The target was an ABM domain-containing protein from Glomerellales.

Target sequence: MGTDQIDLVAIITPKKGQTERFLSLFAACAAHAEKSEPGTLRYRIHRGKRDETSGAEELVVCETYENAAALQTHLAGAHVKAMVGEIEAGTLTENVKVIHVTPGAGYERARF

Starting nanobody, numbered sequentially along its chain: QVQLVESGGGLVQAEGSLRLSCLVSGDVNEFSEQGWYRQAPGKQREFVARIFLDYLKDYADSVRGRFTISKDNSKKTLYLQMGSLQPEDTAVYYCRLEDRGTYWGQGTQVTVSS

A model of the two together, with the target as the first chain:
């Protein structure tokens, strides 16, 4: 575990009706990363609870890269460029926030 | 200590273009979120555009396709290229940076005449 590690959290609000499309695009990125990007150490998406009144849903992405070169390799991938292009076009997401995180406090238990 | 200085505002006719600049001084994290907000008279400050890392860009729907955010790390400058300007784009434009705290510039006036 190097001090060069990069941890990102993304908070995604998909446009109405676009949650499953976002998940599909993310899954393609994840499949490629799992097979071909050994430096992408964590690449997971979590679904938040749907708001009963508005139907709004937030998605939370947790990404870990072993270093800056691994992040650049990930960003250069065709699947990532496709997903980013739809975000920039405004057809996929209502809001996106990406946070670079470092440890604050707390613990994680090892699994046996 | 981070400071943000905007420039490039002015008076422009409808359908015209302007490029705003924001000079960032001080040490900033390469992963900082940088962006532009605006405030028209009598209205709340609203989001315009932001860039995450060096690549992921996000825009308010009202400016998408007309405005482009970019940055030049060698010049420590964030840009907003504004095209197809309309009177509704008239506002003070603020540069914002999020890096272990929120920093704002003092703003630059953009006035679009019809």
């Amino acid at each position: 575990m190097g001090t060069d590690q990069i941890d990102l959290v993304a908070i995604i609000t998909p446009k109405k009706g676009q949650t499953e499309r976002f998940l599909s695009l993310f899954a393609a990125c994840a499949a490629h990363a799992e097979k071909s990007e050994p430096g992408t150490l964590r690449y997971r998406i979590h679904r938040g609870k749907r708001d009963e009144t508005s139907g709004a849903e937030e998605l939370v992405v947790c990404e870990t890269y072993e270093n800056a070169a691994a992040l650049q390799t990930h960003l250069a991938g065709a699947h990532v460029k496709a997903m980013v292009g739809e975000i920039e076009a405004g057809t996929l997401t209502e809001n996106v926030k990406v946070i670079h995180v470092t440890p604050g406090a707390g613990y994680e238990r090892a699994r046996f | 200590q981070v400071q943000l200085v905007e420039s490039g505002g002015g008076l422009v006719q409808a359908e015209g273009s302007l490029r705003l600049s924001c000079l960032v001084s001080g040490d900033v994290n390469e992963f900082s979120e940088q962006g532009w907000y605006r405030q028209a008279p009598g209205k709340q400050r609203e989001f315009v555009a932001r860039i995450f890392l060096d690549y992921l860009k996000d825009y308010a729907d009202s400016v998408r396709g007309r405005f482009t955010i970019s940055k030049d790390n060698s010049k420590k400058t964030l840009y907003l290229q504004m095209g197809s300007l309309q009177p509704e784009d008239t506002a003070v434009y603020y540069c914002r940076l999020e890096d272990r705290g929120t920093y704002w510039g003092q703003g630059t006036q953009v006035t679009v005449s019809s």

Every structure and outcome here is a model's prediction, and none has been tested at the bench.

## Mutant 1: F52L and D58V

Both swaps lay in the binder's CDR2. Phe52 had packed against target Val96, Lys97 and Val98, while Asp58 grazed Asn95 and Val96. The predicted hold on the target came out neither tighter nor looser, so the starting design remained the parent. Leu52 still reached both target valines, and Val58 made no lasting contact. Binder Glu33 lost its salt bridge to target Lys97, but binder Arg50 gained a hydrogen bond to the target Val96 backbone, perhaps compensating.

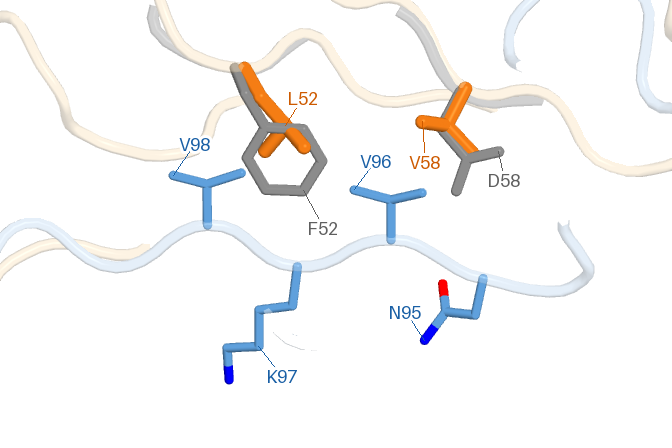
F52L and D58V beside target Asn95 to Val98, with old side chains gray, new ones orange and target residues blue. The close-ups each come from a single predicted structure, whose polar contacts are dashed; the text counts only contacts that most of the models share.

## Mutant 2: R50Y and Y55L

In CDR2, Arg50 had hydrogen-bonded to target Asn95, and Tyr55 had rested on the target's helical Leu75 and Val84. The pair seemed neutral for predicted binding and was not kept. Tyr50 only brushed target Val96 to Val98, Leu55 retained Leu75, and the salt bridge disappeared again. Apparently neither those polar links nor the ring at position 55 was indispensable.

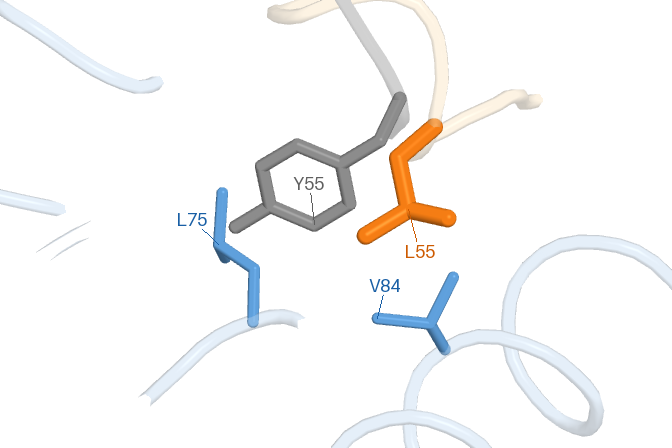
Y55L with target Leu75 and Val84.

## Mutant 3: F52E and L56I

Binder Phe52 had covered the target strand from Val96 to Val98, and Leu56 had packed on helical Val84 and Ile87. These swaps greatly weakened predicted binding, and the parent stood. The model could not place the mutant reliably. I suspected the glutamate, since burying a charge against valines is costly, though its effect was not isolated.

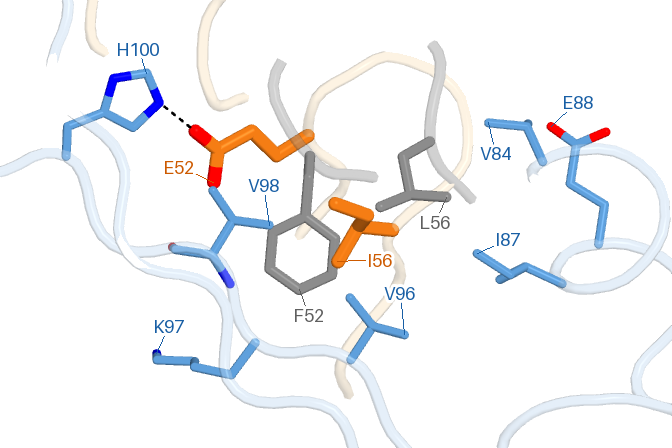
L56I and F52E with target Val84, Ile87 and Val96 to Val98.

## Mutant 4: L56Y and D58E

The binder's Leu56 had sat against target Val84 and Ile87, with Asp58 just touching Asn95 and Val96. The modelled hold became far looser, and both swaps were dropped. No trustworthy complex emerged to explain it. Tyrosine may have been too bulky beside the helix, while glutamate kept a negative charge near a hydrophobic surface.

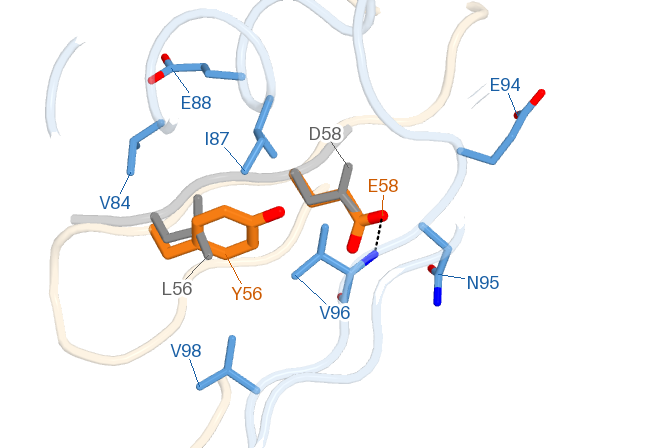
L56Y and D58E with target Val84, Ile87, Asn95 and Val96.

## Mutant 5: F31V and R50Y

Phe31, in CDR1, had packed on the target's strand residues Ile6 and His100, and binder Arg50 had bonded to Asn95. Together the swaps seemed to hurt predicted binding badly, leaving the parent in place. The binder's position became uncertain. Because R50Y had been tolerated in mutant 2, the likelier cause was valine falling short of the surface the ring had covered.

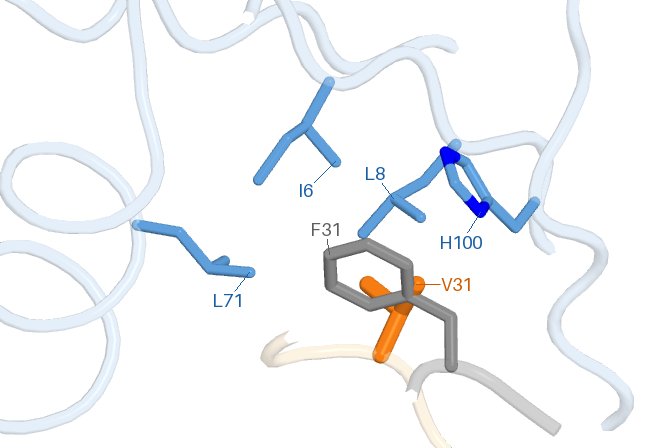
F31V with target Ile6, Leu8, Leu71 and His100.

## Mutant 6: D58L and D99N

Binder Asp58 had only skimmed target Asn95 and Val96, and Asp99 in CDR3 had no steady contact. These swaps greatly strengthened predicted binding, and the mutant became the parent. Leu58 packed on target Val96, while Asn99 stayed out of contact. Binder Phe31 added target Leu8, and Arg50 bonded to the Val96 backbone, although the salt bridge and some packing on Lys97 and Val84 were lost. Replacing a carboxylate with leucine beside a valine was the plausible benefit, but D99N also removed a charge and may have contributed.

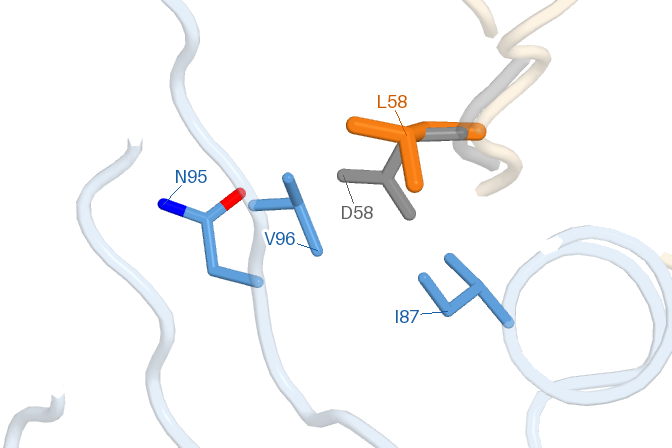
D58L with target Ile87, Asn95 and Val96.

## Mutant 7: F31N and Y55W

In the new parent, Phe31 lay on target Ile6, Leu8 and His100, and Tyr55 on Leu75 and Val84. The predicted hold was much looser, so neither swap survived. With no dependable placement, I could only infer that asparagine was too small and polar for its patch, that tryptophan crowded the helical surface, or both.

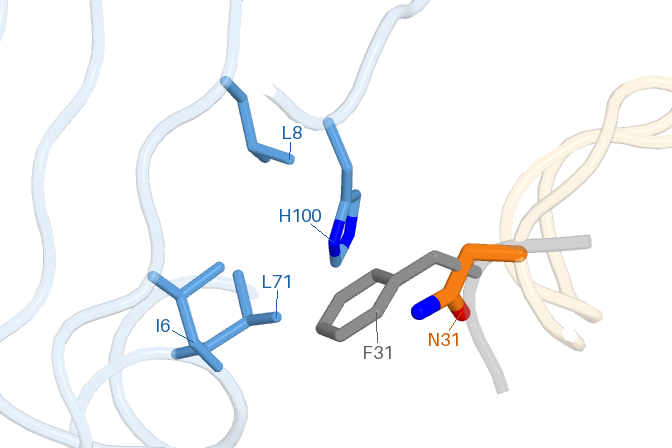
F31N with target Ile6, Leu8, Leu71 and His100.

## Mutant 8: F31G and L58P

Binder Phe31 had covered target Ile6, Leu8 and His100, while Leu58 had packed on Val96. The pair seemed very damaging to computed binding and was discarded. Again the model found no convincing complex. Glycine removed the ring outright and proline may have distorted the CDR2 backbone, so either could have been responsible.

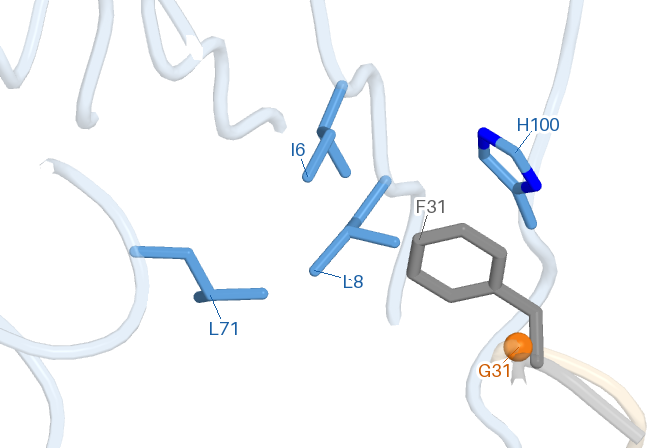
F31G with target Ile6, Leu8, Leu71 and His100.

## Mutant 9: F52Y and L58G

The parent's Phe52 rested on target Val98 and its Leu58 on Val96. These swaps weakened predicted binding sharply, and the parent stayed. Tyr52 packed on target Lys97 and Val98, but Gly58 made no steady contact, and binder Arg50 lost its bond to the Val96 backbone. Uncovering that valine looked the likelier problem.

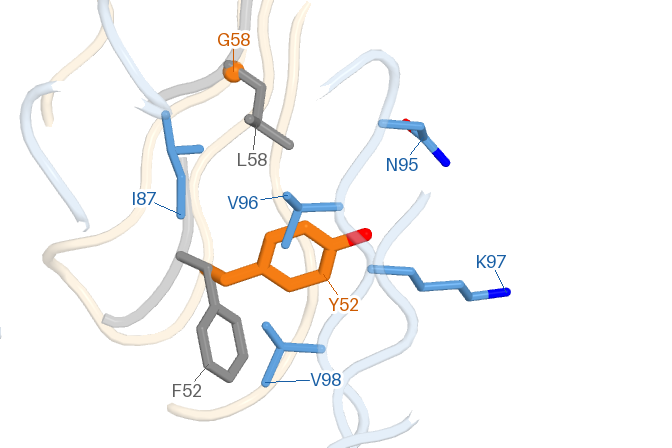
F52Y and L58G with target Ile87 and Asn95 to Val98.

## Mutant 10: E30I and Y55I

Glu30 in CDR1 had no stable partner, and binder Tyr55 had packed on target Leu75 and Val84. The modelled hold grew tighter, and both swaps went into the next parent. Ile30 grazed target Gln72 and Ile55 kept Leu75. Around them, binder Phe31, Leu53 and Leu56 gained packing on target Leu71, Leu75 and Val84, respectively. Compact aliphatic side chains may have let both loops settle against the helices, though I could not divide the credit.

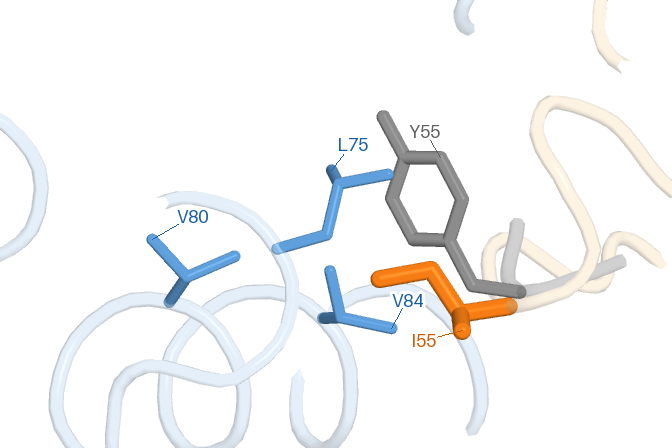
Y55I with target Leu75, Val80 and Val84.

## Mutant 11: I30S and F31S

Binder Ile30 had brushed target Gln72, while Phe31 now spanned Ile6, Leu8, Leu71 and His100. The serines seemed to hurt predicted binding severely and were rejected. The binder shifted, Ser30 made no steady contact, and Leu53 came off target Leu75. Ser31 touched only target His100, forming a hydrogen bond that apparently could not replace the lost hydrophobic packing.

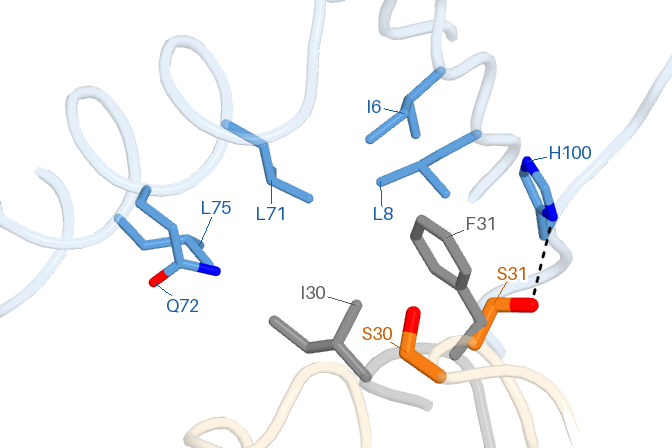
F31S and I30S with target Ile6, Leu8, Leu71, Gln72 and His100.

## Mutant 12: L53M and L58V

In CDR2, Leu53 had packed on target Leu75 and Leu58 on Val96. The swaps weakened computed binding, so the parent was retained. Met53 reached target Leu71 as well as Leu75, Val58 still met Val96, and CDR1 gained hydrogen bonds to His100 and the Val98 backbone. Binder Phe31 did give up target Leu8, which Phe52 picked up, but the contacts offered no clear explanation.

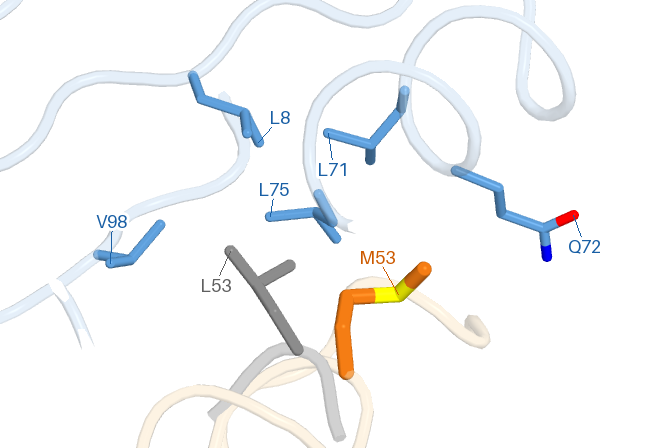
L53M with target Leu8, Leu71, Leu75 and Val98.

## Mutant 13: F31L and L58K

Binder Phe31 had bridged target Ile6, Leu8, Leu71 and His100, and Leu58 had covered Val96. The predicted hold loosened greatly, and the mutant was set aside. Leu31 kept only target Ile6 and His100, while Lys58 found no steady partner. Binder Ile30 and Ile55 gained packing, but links to target Asn95, Ile87 and Glu88 were lost. Leucine probably lacked the ring's breadth, and lysine was a poor match for valine.

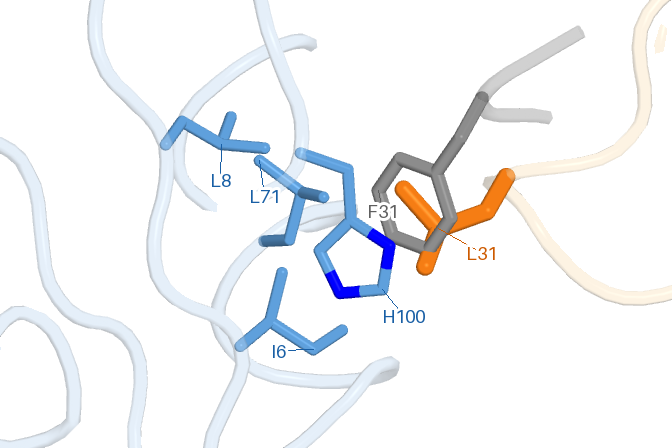
F31L with target Ile6, Leu8, Leu71 and His100.

## Mutant 14: F52P and Y59F

By now binder Phe52 only grazed target Val98, while Tyr59 packed on Glu88. This pair seemed to harm modelled binding greatly and was not adopted. Pro52 skimmed target Val96 and Val98, and Phe59 lost contact. Binder Leu56 and Lys57 also let go of target Val84 and Glu88, suggesting that proline, or the missing hydroxyl, had unsettled CDR2.

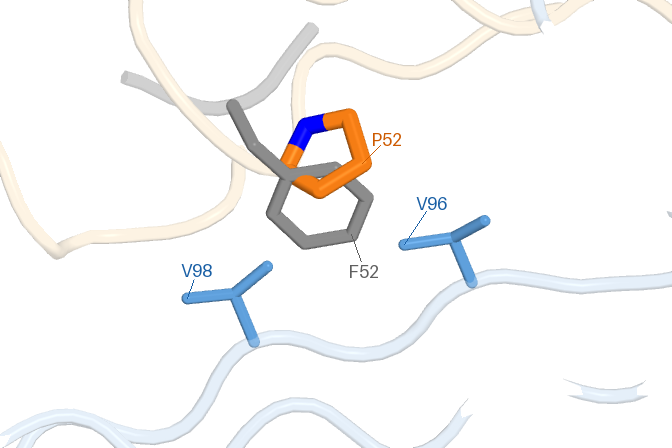
F52P with target Val96 and Val98.

## Mutant 15: F52L and L56I

Binder Phe52 had only a glancing contact with target Val98, and Leu56 had packed on Val84, Ile87 and Val96. The swaps strengthened predicted binding, giving a new parent. Leu52 packed on target Val96 and Ile56 kept just Val84, while binder Leu53 extended onto Leu8 and Val98. Removing the ring may have made room for that neighbor. Both swaps had appeared earlier without a gain, so their value probably depended on the surrounding residues.

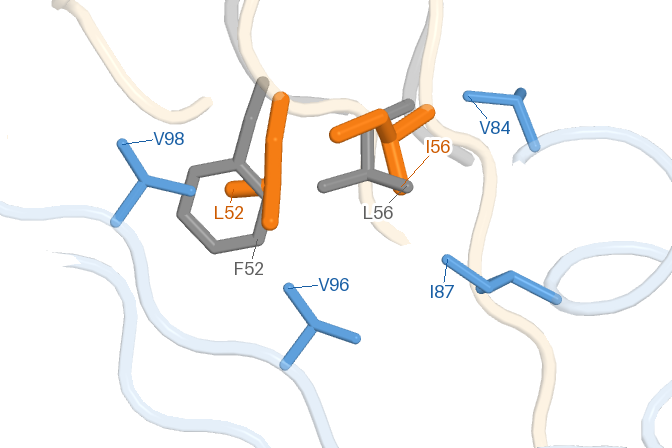
L56I and F52L with target Val84, Ile87, Val96 and Val98.

## Mutant 16: F31W and L53M

The parent's Phe31 contacted target Ile6, Leu8, Leu71 and His100, and its Leu53 contacted Leu8, Leu75 and Val98. The computed hold was looser, and neither swap was kept. Yet all those contacts persisted, with Trp31 adding a hydrogen bond to target His100 and Met53 adding Leu71. The contacts did not explain the loss; crowding or methionine's flexibility might have.

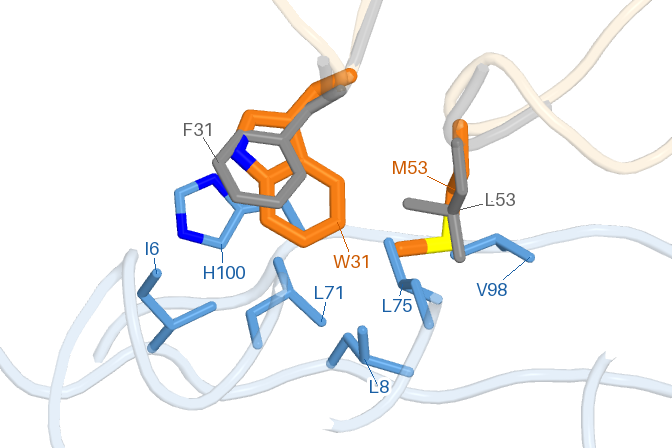
F31W and L53M with target Ile6, Leu8, Leu71, Leu75, Val98 and His100.

## Mutant 17: L53I and Y59N

Binder Leu53 had nestled among target Leu8, Leu75 and Val98, and Tyr59 had lain against Glu88. The pair seemed to cost a great deal of predicted binding, so the parent stood. Ile53 missed target Leu8, Asn59 lost Glu88, and binder Leu58 left Val96, although the Lys57 backbone gained a hydrogen bond to target Glu88. Isoleucine's earlier branch and asparagine's shorter reach may both have thinned the packing.

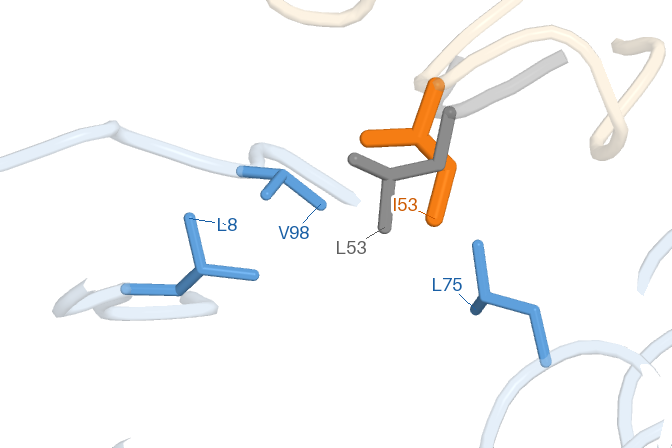
L53I with target Leu8, Leu75 and Val98.

## Mutant 18: L52P and Y59F

Binder Leu52 had packed on target Val96, and Tyr59 on Glu88. These swaps weakened modelled binding and were dropped. Both new residues kept those partners, but binder Leu53 lost target Leu8. As in mutant 14, neighboring contacts suffered, which fitted proline constraining the loop without clearing Y59F of blame.

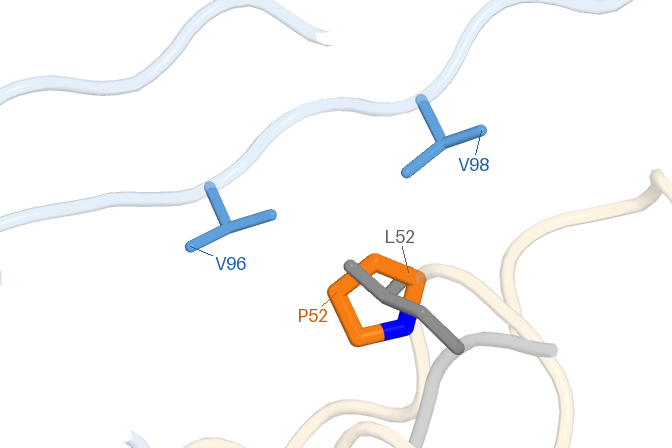
L52P with target Val96 and Val98.

## Mutant 19: V28I and L58N

Val28 in CDR1 had no lasting target contact, while binder Leu58 packed on Val96. The predicted hold loosened, and the parent was kept. Ile28 also stayed clear, and Asn58 merely brushed target Glu94 and Asn95. Although binder Ile56 gained target Ile87, losing leucine's hydrophobic cover of Val96 was the likely cost.

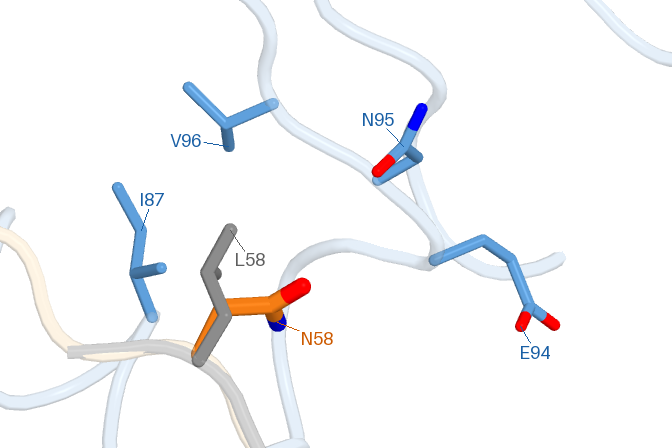
L58N with target Ile87 and Glu94 to Val96.

## What the predictions favored

Mutant 15 was the best overall, carrying E30I, F52L, Y55I, L56I, D58L and D99N. Its interface was modelled confidently, and its predicted binding was far stronger than the starting design's.

Final sequence: QVQLVESGGGLVQAEGSLRLSCLVSGDVNIFSEQGWYRQAPGKQREFVARILLDIIKLYADSVRGRFTISKDNSKKTLYLQMGSLQPEDTAVYYCRLENRGTYWGQGTQVTVSS

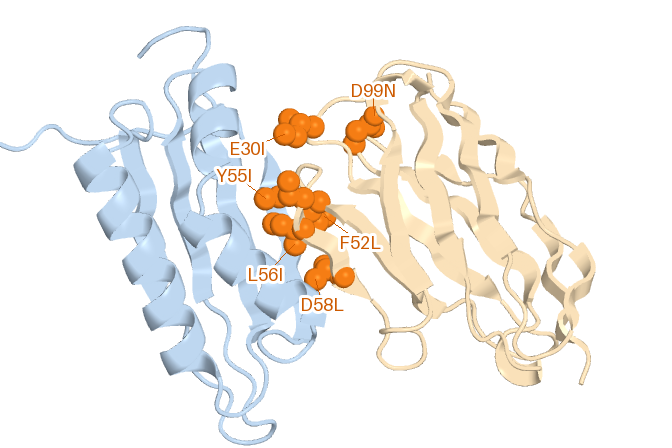
The final complex, with the target pale blue, the binder pale orange and side chains that differ from the start as orange spheres.

The predictions favored close hydrophobic packing across the target's strands and helices. Binder Phe31 covered target Ile6, Leu8, Leu71 and His100, and every mutant replacing it fared worse, though always alongside another swap. Leucines suited binder positions 52 and 58, against target Val96, and position 53, among Leu8, Leu75 and Val98. Isoleucines at binder positions 30, 55 and 56 suited the helical Leu71, Leu75 and Val84.

Polar residues lined the edge. Binder Arg50 bonded to target Asn95 and the Val96 backbone, while Lys57 and Tyr59 packed on Glu88. Framework Arg64 bonded to the target's Glu88 backbone and lay against Ala89 and Gly90. The salt bridge to target Lys97 appeared dispensable.

The predictions argued against small or polar residues at binder position 31, charged or polar ones at 58, glutamate at 52, proline or glycine at the CDR2 positions tried, and larger rings at 31, 55 or 56. Since all swaps came in pairs, these preferences remained inferences. Extra hydrogen bonds did not rescue mutants that lost hydrophobic packing, and a well-fitting side chain appeared to matter more than a large one.